# Substitutions in an antibody Fv against sorting nexin-41

The target is the PX domain of *Candida albicans* sorting nexin-41.

Target sequence (residues unprefixed): NDSQLQVDIINSEKLVNSSVIVYTIELSSPTTKIVVKRRYSEFKSLRDNLLKLFPTLIIPPIPEKHSILSYLLNTINHSHEISIIEMRKRYFKMFLDDLIFQSDYKLKNCPLLHKFFDPNYELC

Starting Fv (heavy chain H:, light chain L:, each numbered sequentially): VH: EVQLVQSGAEVKKPGSSVKVSCKASGYNFDFLFLHWVRQAPGQGLEWIGEIVALDDTIKYNQKFKDRATLTVDKSTSTAYMELSSLRSEDTAVYYCARRPAPFQRVEKNVWGQGTLVTVSS VL: DIQMTQSPSSVSASVGDRVTITCKASQSVGDYLAWYQQKPGKSPKLLIYNALNLQSGVPSRFSDSGSGTDFTLTISSLQPEDFATYFCQQLYGTPYTFGGGTKVEIK

Every structure here, and every verdict on whether binding rises, falls or holds, is computed rather than measured.

## 1. H:F31D

Q: How does H:F31D, in CDR-H1, change binding?

A: It boosts predicted binding. Phenylalanine touches F54, K106, N109, C110 and P111, while aspartate keeps only N109. H:Q104 gains a hydrogen bond to N109, which may help offset the lost packing. This candidate becomes the template, the running best on which substitutions are made.

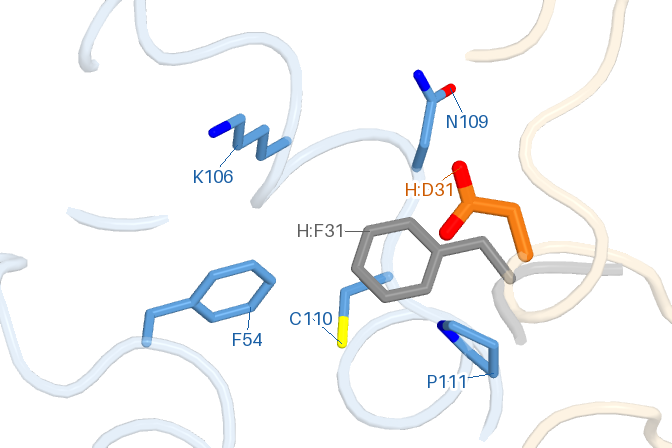
H:F31D near F54, N109 and P111, with the old side chain gray, the new orange and target residues blue. In every panel, a dashed line is a polar contact in that particular model; the discussion ignores those that don't recur across predictions.

## 2. H:L54F + L:G93S

Q: How would binding shift with H:L54F + L:G93S?

A: It is predicted to weaken sharply, so the template stays. In CDR-H2, H:L54 nestles against hydrophobic L53, P111 and L112, while L:G93 only grazes N120. A rigid ring may fit leucine's site poorly, but the candidate cannot be placed reliably enough to tell.

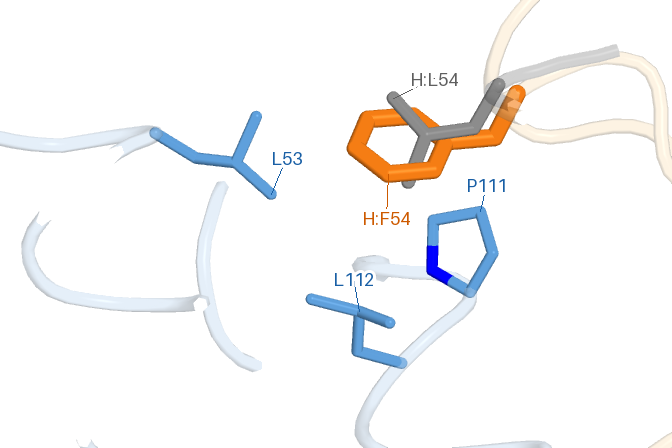
H:L54F beside L53, P111 and L112.

## 3. L:N50K + L:Y96F

Q: Does L:N50K + L:Y96F leave affinity unchanged?

A: No, predicted affinity increases, and both substitutions enter the template. L:K50 keeps the backbone hydrogen bond to T32. L:F96, lacking a hydroxyl, loses its hydrogen bond to N120 but still rests against it. L:D31 gains a hydrogen bond to T32, though neither substitution can be credited alone.

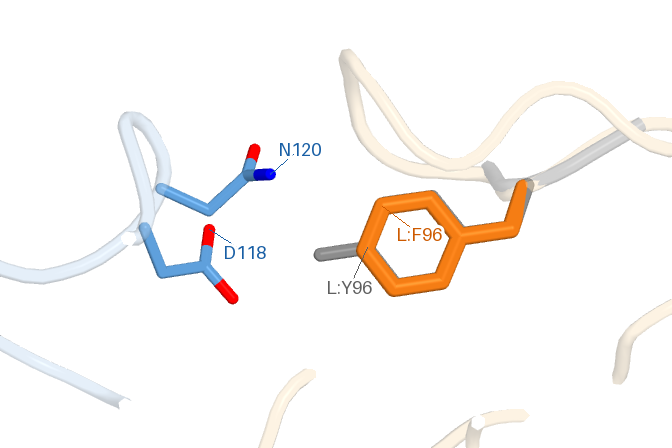
L:Y96F beside D118 and N120.

## 4. H:D30F + H:V52M

Q: I need a binder at least as good as the template. Does H:D30F + H:V52M clear that bar?

A: No, it is predicted to fall far short. Either residue at H:30 merely brushes P111. At H:52, methionine keeps valine's contact with K115 but trades Y121 for P111. H:D31 loses N109 and H:F33 loses H114, suggesting that the longer side chain may displace CDR-H1.

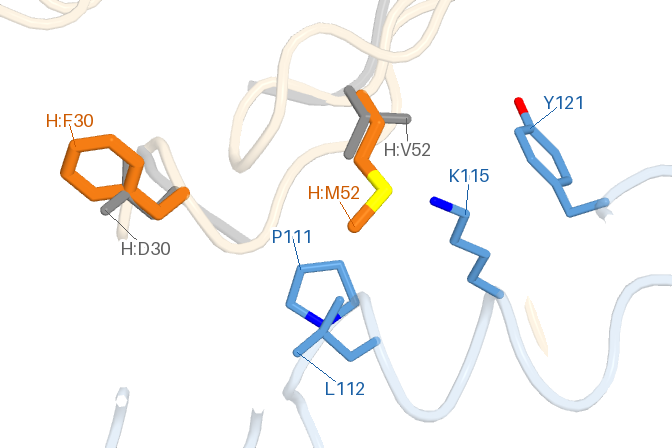
H:D30F + H:V52M with P111, L112, K115 and Y121.

## 5. H:F33M + L:D31G

Q: Briefly, what does H:F33M + L:D31G do to binding?

A: It improves modelled binding, and both substitutions are carried forward. Methionine retains P111 and Y121 but gives up H114 and K115. Glycine drops aspartate's contacts with T32 and bonds to the K33 backbone through its own backbone. H:V52 gains P111. The slimmer residues may let the loops settle better, although the contacts do not clearly explain the gain.

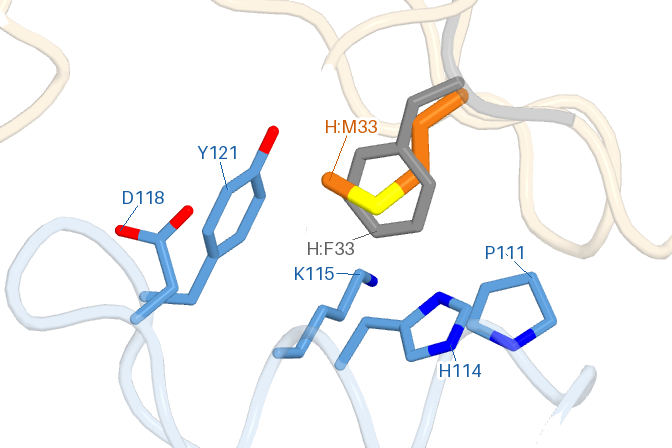
H:F33M among P111, H114, K115 and Y121.

## 6. H:D55K

Q: How would binding shift if the binder took on H:D55K?

A: It is expected to weaken greatly, and the template stands. This CDR-H2 aspartate forms a salt bridge with K115, whereas lysine simply lies against L112. The likely cost is the broken bridge, together with a positive charge introduced near K115.

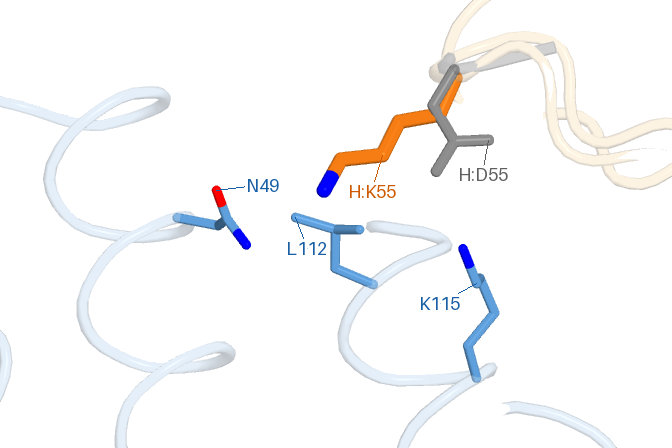
H:D55K near N49, L112 and K115.

## 7. L:Y92T + L:T94R

Q: Does affinity stay intact with L:Y92T + L:T94R, in CDR-L3?

A: No, computed affinity drops steeply, and neither is kept. L:T92 preserves the backbone hydrogen bond to N120 but loses tyrosine's packing against P119. L:R94 exchanges a backbone bond to N120 for a salt bridge with D118, and H:K59 also loses its bond to N120. The new bridge apparently cannot repay the disruption along this target loop.

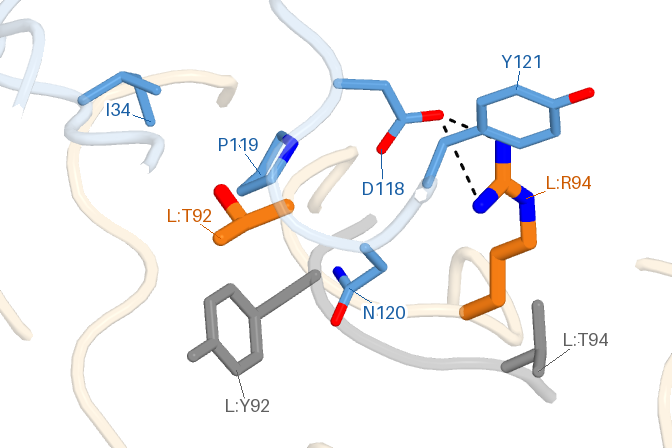
L:Y92T + L:T94R around D118, P119 and N120.

## 8. H:E50W + L:G93V

Q: Does H:E50W + L:G93V at least match the template?

A: No, the prediction puts it far below. Tryptophan removes a negative charge near D118 but replaces glutamate's hydrogen bond to Y121 with plain packing. H:M33 loses Y121 and H:V52 loses K115, perhaps through crowding. L:V93, like glycine, scarcely reaches N120, but may share the blame.

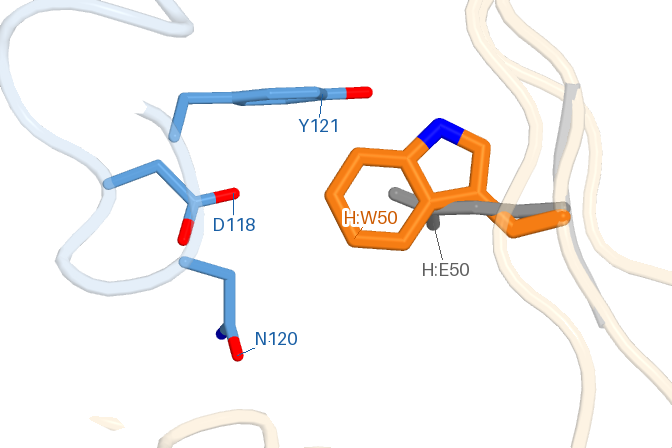
H:E50W beside D118, N120 and Y121.

## 9. L:G93H

Q: How does L:G93H alone change binding?

A: It leaves predicted binding about as is, and the template is unchanged. Histidine skims N120 just as glycine does, with contacts traded elsewhere. This peripheral position seems not to require glycine, hinting that the heavy-chain substitutions drive the losses in candidates 2 and 8.

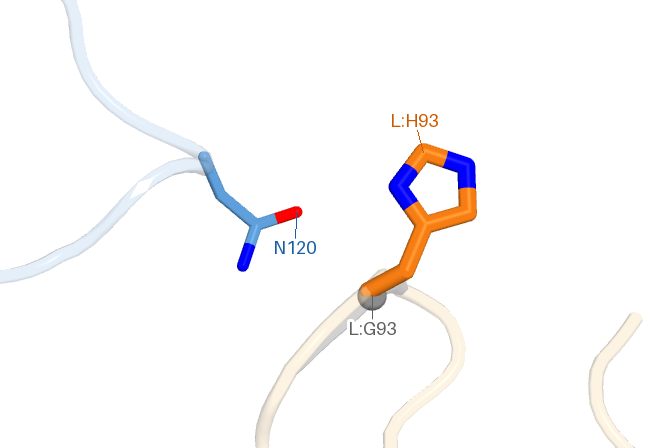
L:G93H near N120.

## 10. H:V52N + L:A51K

Q: Which way would binding move with H:V52N + L:A51K?

A: It is predicted to become much weaker, so the pair is dropped. In the template, H:V52 sits against P111, K115 and Y121, and L:A51 against I34. Polar or charged replacements plausibly suit such packing poorly, but there is no dependable model of the new contacts.

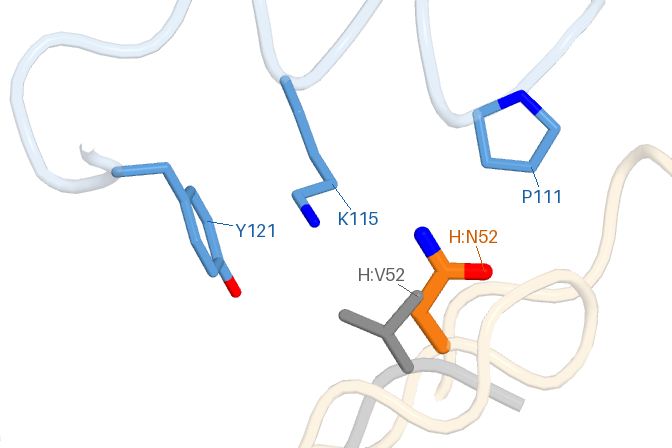
H:V52N with P111, K115 and Y121.

## 11. H:D30W + H:F103I

Q: Does H:D30W + H:F103I preserve affinity?

A: No, modelled affinity drops, and the template remains. H:30 still hardly meets P111. In CDR-H3, H:F103 occupies a hydrophobic patch formed by L5, L27, I100, L113 and F117. Isoleucine keeps most of these and adds H114, but misses L5. It probably fills the site less well than the ring.

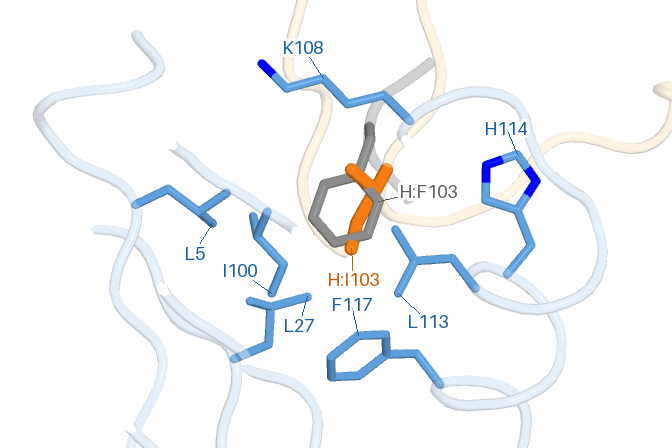
H:F103I among L5, L27, I100, L113 and F117.

## 12. L:G30Y + L:L52F

Q: Does L:G30Y + L:L52F meet the bar the template sets?

A: Yes, it is predicted to roughly match the template, without replacing it. L:G30 grazes K33, whereas tyrosine leans on V35. L:F52 keeps leucine's L5, L27 and I34 and adds S28, S29, T32 and K33. However, H:F103 loses L5 and L:K50 loses T32, so gains and losses may cancel.

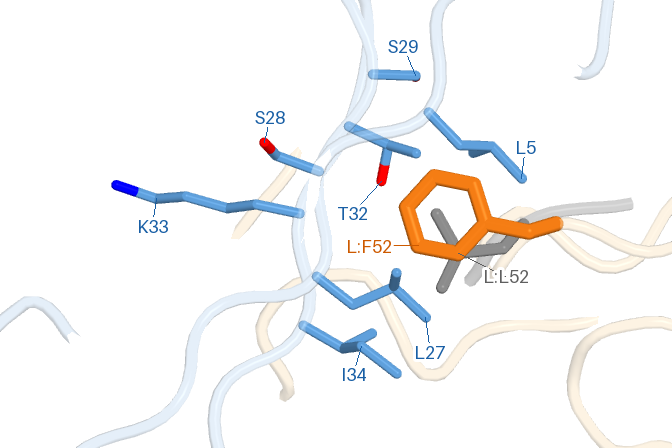
L:L52F beside L5, L27, S29, T32 and I34.

## 13. H:M33I + L:K50T

Q: How does H:M33I + L:K50T affect binding?

A: Computed binding stays about level, and the template is retained. Isoleucine holds P111 but not Y121, while threonine touches T32 as lysine does. L:A51 loses I34. The positive charge at L:50 appears dispensable, at least in this pairing.

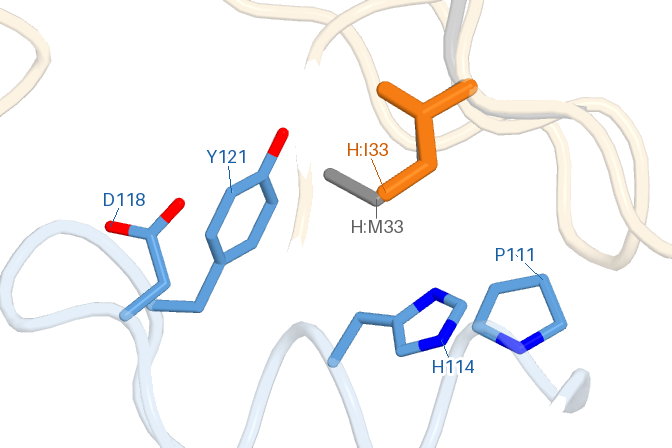
H:M33I near P111, H114 and Y121.

## 14. H:M33Y + L:Y32V

Q: How would binding respond to H:M33Y + L:Y32V?

A: It is expected to weaken, so neither is adopted. H:Y33 adds H114 and K115 to methionine's contacts, including a hydrogen bond to the K115 backbone. In CDR-L1, valine keeps I34 but forfeits P119 and the hydrogen bond to the F117 backbone. That loss may dominate, or a ring at H:33 may itself be unhelpful, consistent with candidate 5.

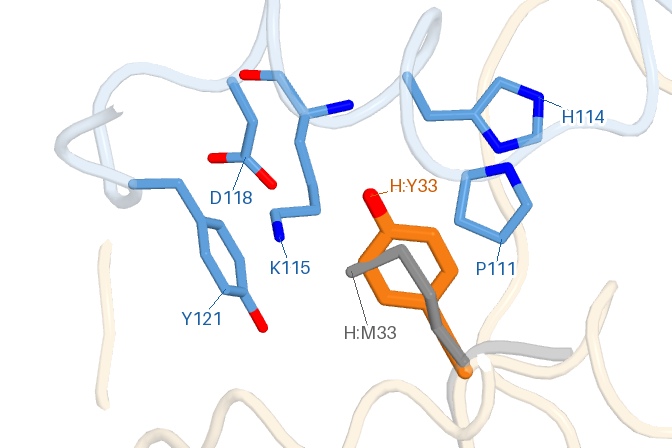
H:M33Y among P111, H114, K115 and Y121.

## 15. H:P102I + L:G31D

Q: Is affinity intact after H:P102I + L:G31D?

A: No, predicted affinity falls, and the template holds. Isoleucine trades proline's contact with L27 for I34, F117 and a backbone hydrogen bond to H114. The restored L:D31 bonds to T32 again. These contacts do not explain the decline. Perhaps proline usefully stiffens CDR-H3, or glycine suits L:31 better.

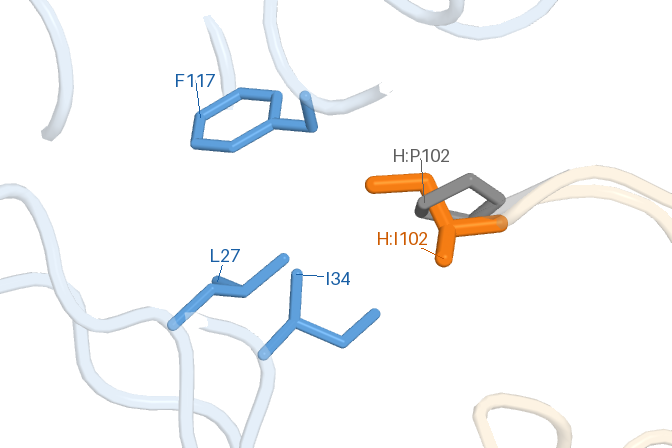
H:P102I beside L27, I34 and F117.

## 16. H:D31Y + H:Q104W

Q: Is H:D31Y + H:Q104W at least as good as the template?

A: No, it is predicted to be far worse. H:Y31 reaches beyond N109 to F54, K106 and P111, much like the less favorable starting phenylalanine. At H:104, tryptophan leaves glutamine's partner H114 for L113 and K108, bonding to the latter's backbone. H:M33, H:F103 and L:A51 all lose contacts, suggesting that the added bulk unsettles the interface.

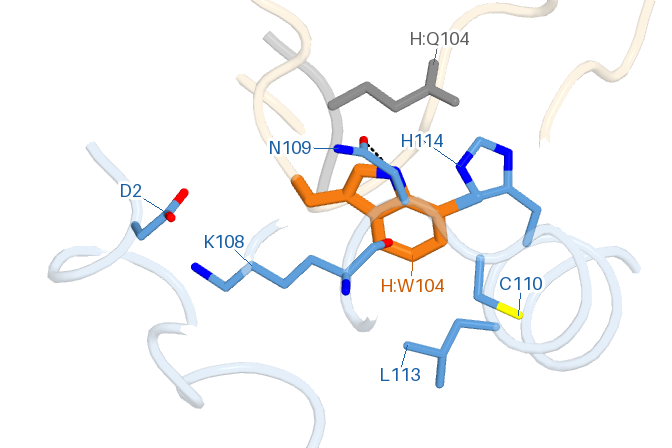
H:Q104W near K108, L113 and H114, with the old binder superimposed on the new pose.

## What the predictions favor

The best design is candidate 5, carrying H:F31D + H:F33M + L:D31G + L:N50K + L:Y96F. It is predicted to bind far better than the start, with a confidently modelled interface.

Its sequence: VH: EVQLVQSGAEVKKPGSSVKVSCKASGYNFDDLMLHWVRQAPGQGLEWIGEIVALDDTIKYNQKFKDRATLTVDKSTSTAYMELSSLRSEDTAVYYCARRPAPFQRVEKNVWGQGTLVTVSS VL: DIQMTQSPSSVSASVGDRVTITCKASQSVGGYLAWYQQKPGKSPKLLIYKALNLQSGVPSRFSDSGSGTDFTLTISSLQPEDFATYFCQQLYGTPFTFGGGTKVEIK

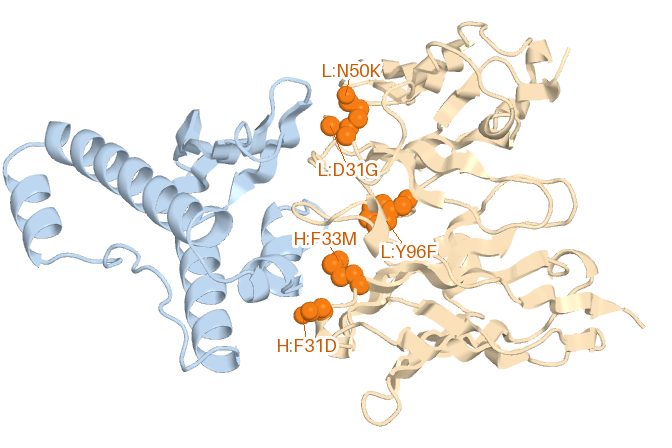
The final complex, with the target pale blue, the binder pale orange and side chains that differ from the start as orange spheres.

The clearest predicted preferences, from single substitutions, are aspartate over phenylalanine at H:31 and aspartate over lysine at H:55, facing K115.

Paired substitutions give more tentative guidance. The predictions favor an aromatic H:103 in the hydrophobic patch around L27 and F117, with proline beside it, and nonaromatic hydrophobic residues at H:33, H:52 and H:54 around P111. Along F117 to Y121, they favor tyrosines at L:32 and L:92, phenylalanine at L:96 and a hydrogen-bonding glutamate at H:50. Glycine suits L:31, while L:30, L:50, L:52 and L:93 tolerate some variation.

They disfavor a positive charge facing K115, polar replacements at nonpolar packing sites, and extra bulk in the heavy-chain loops, even when that bulk adds contacts.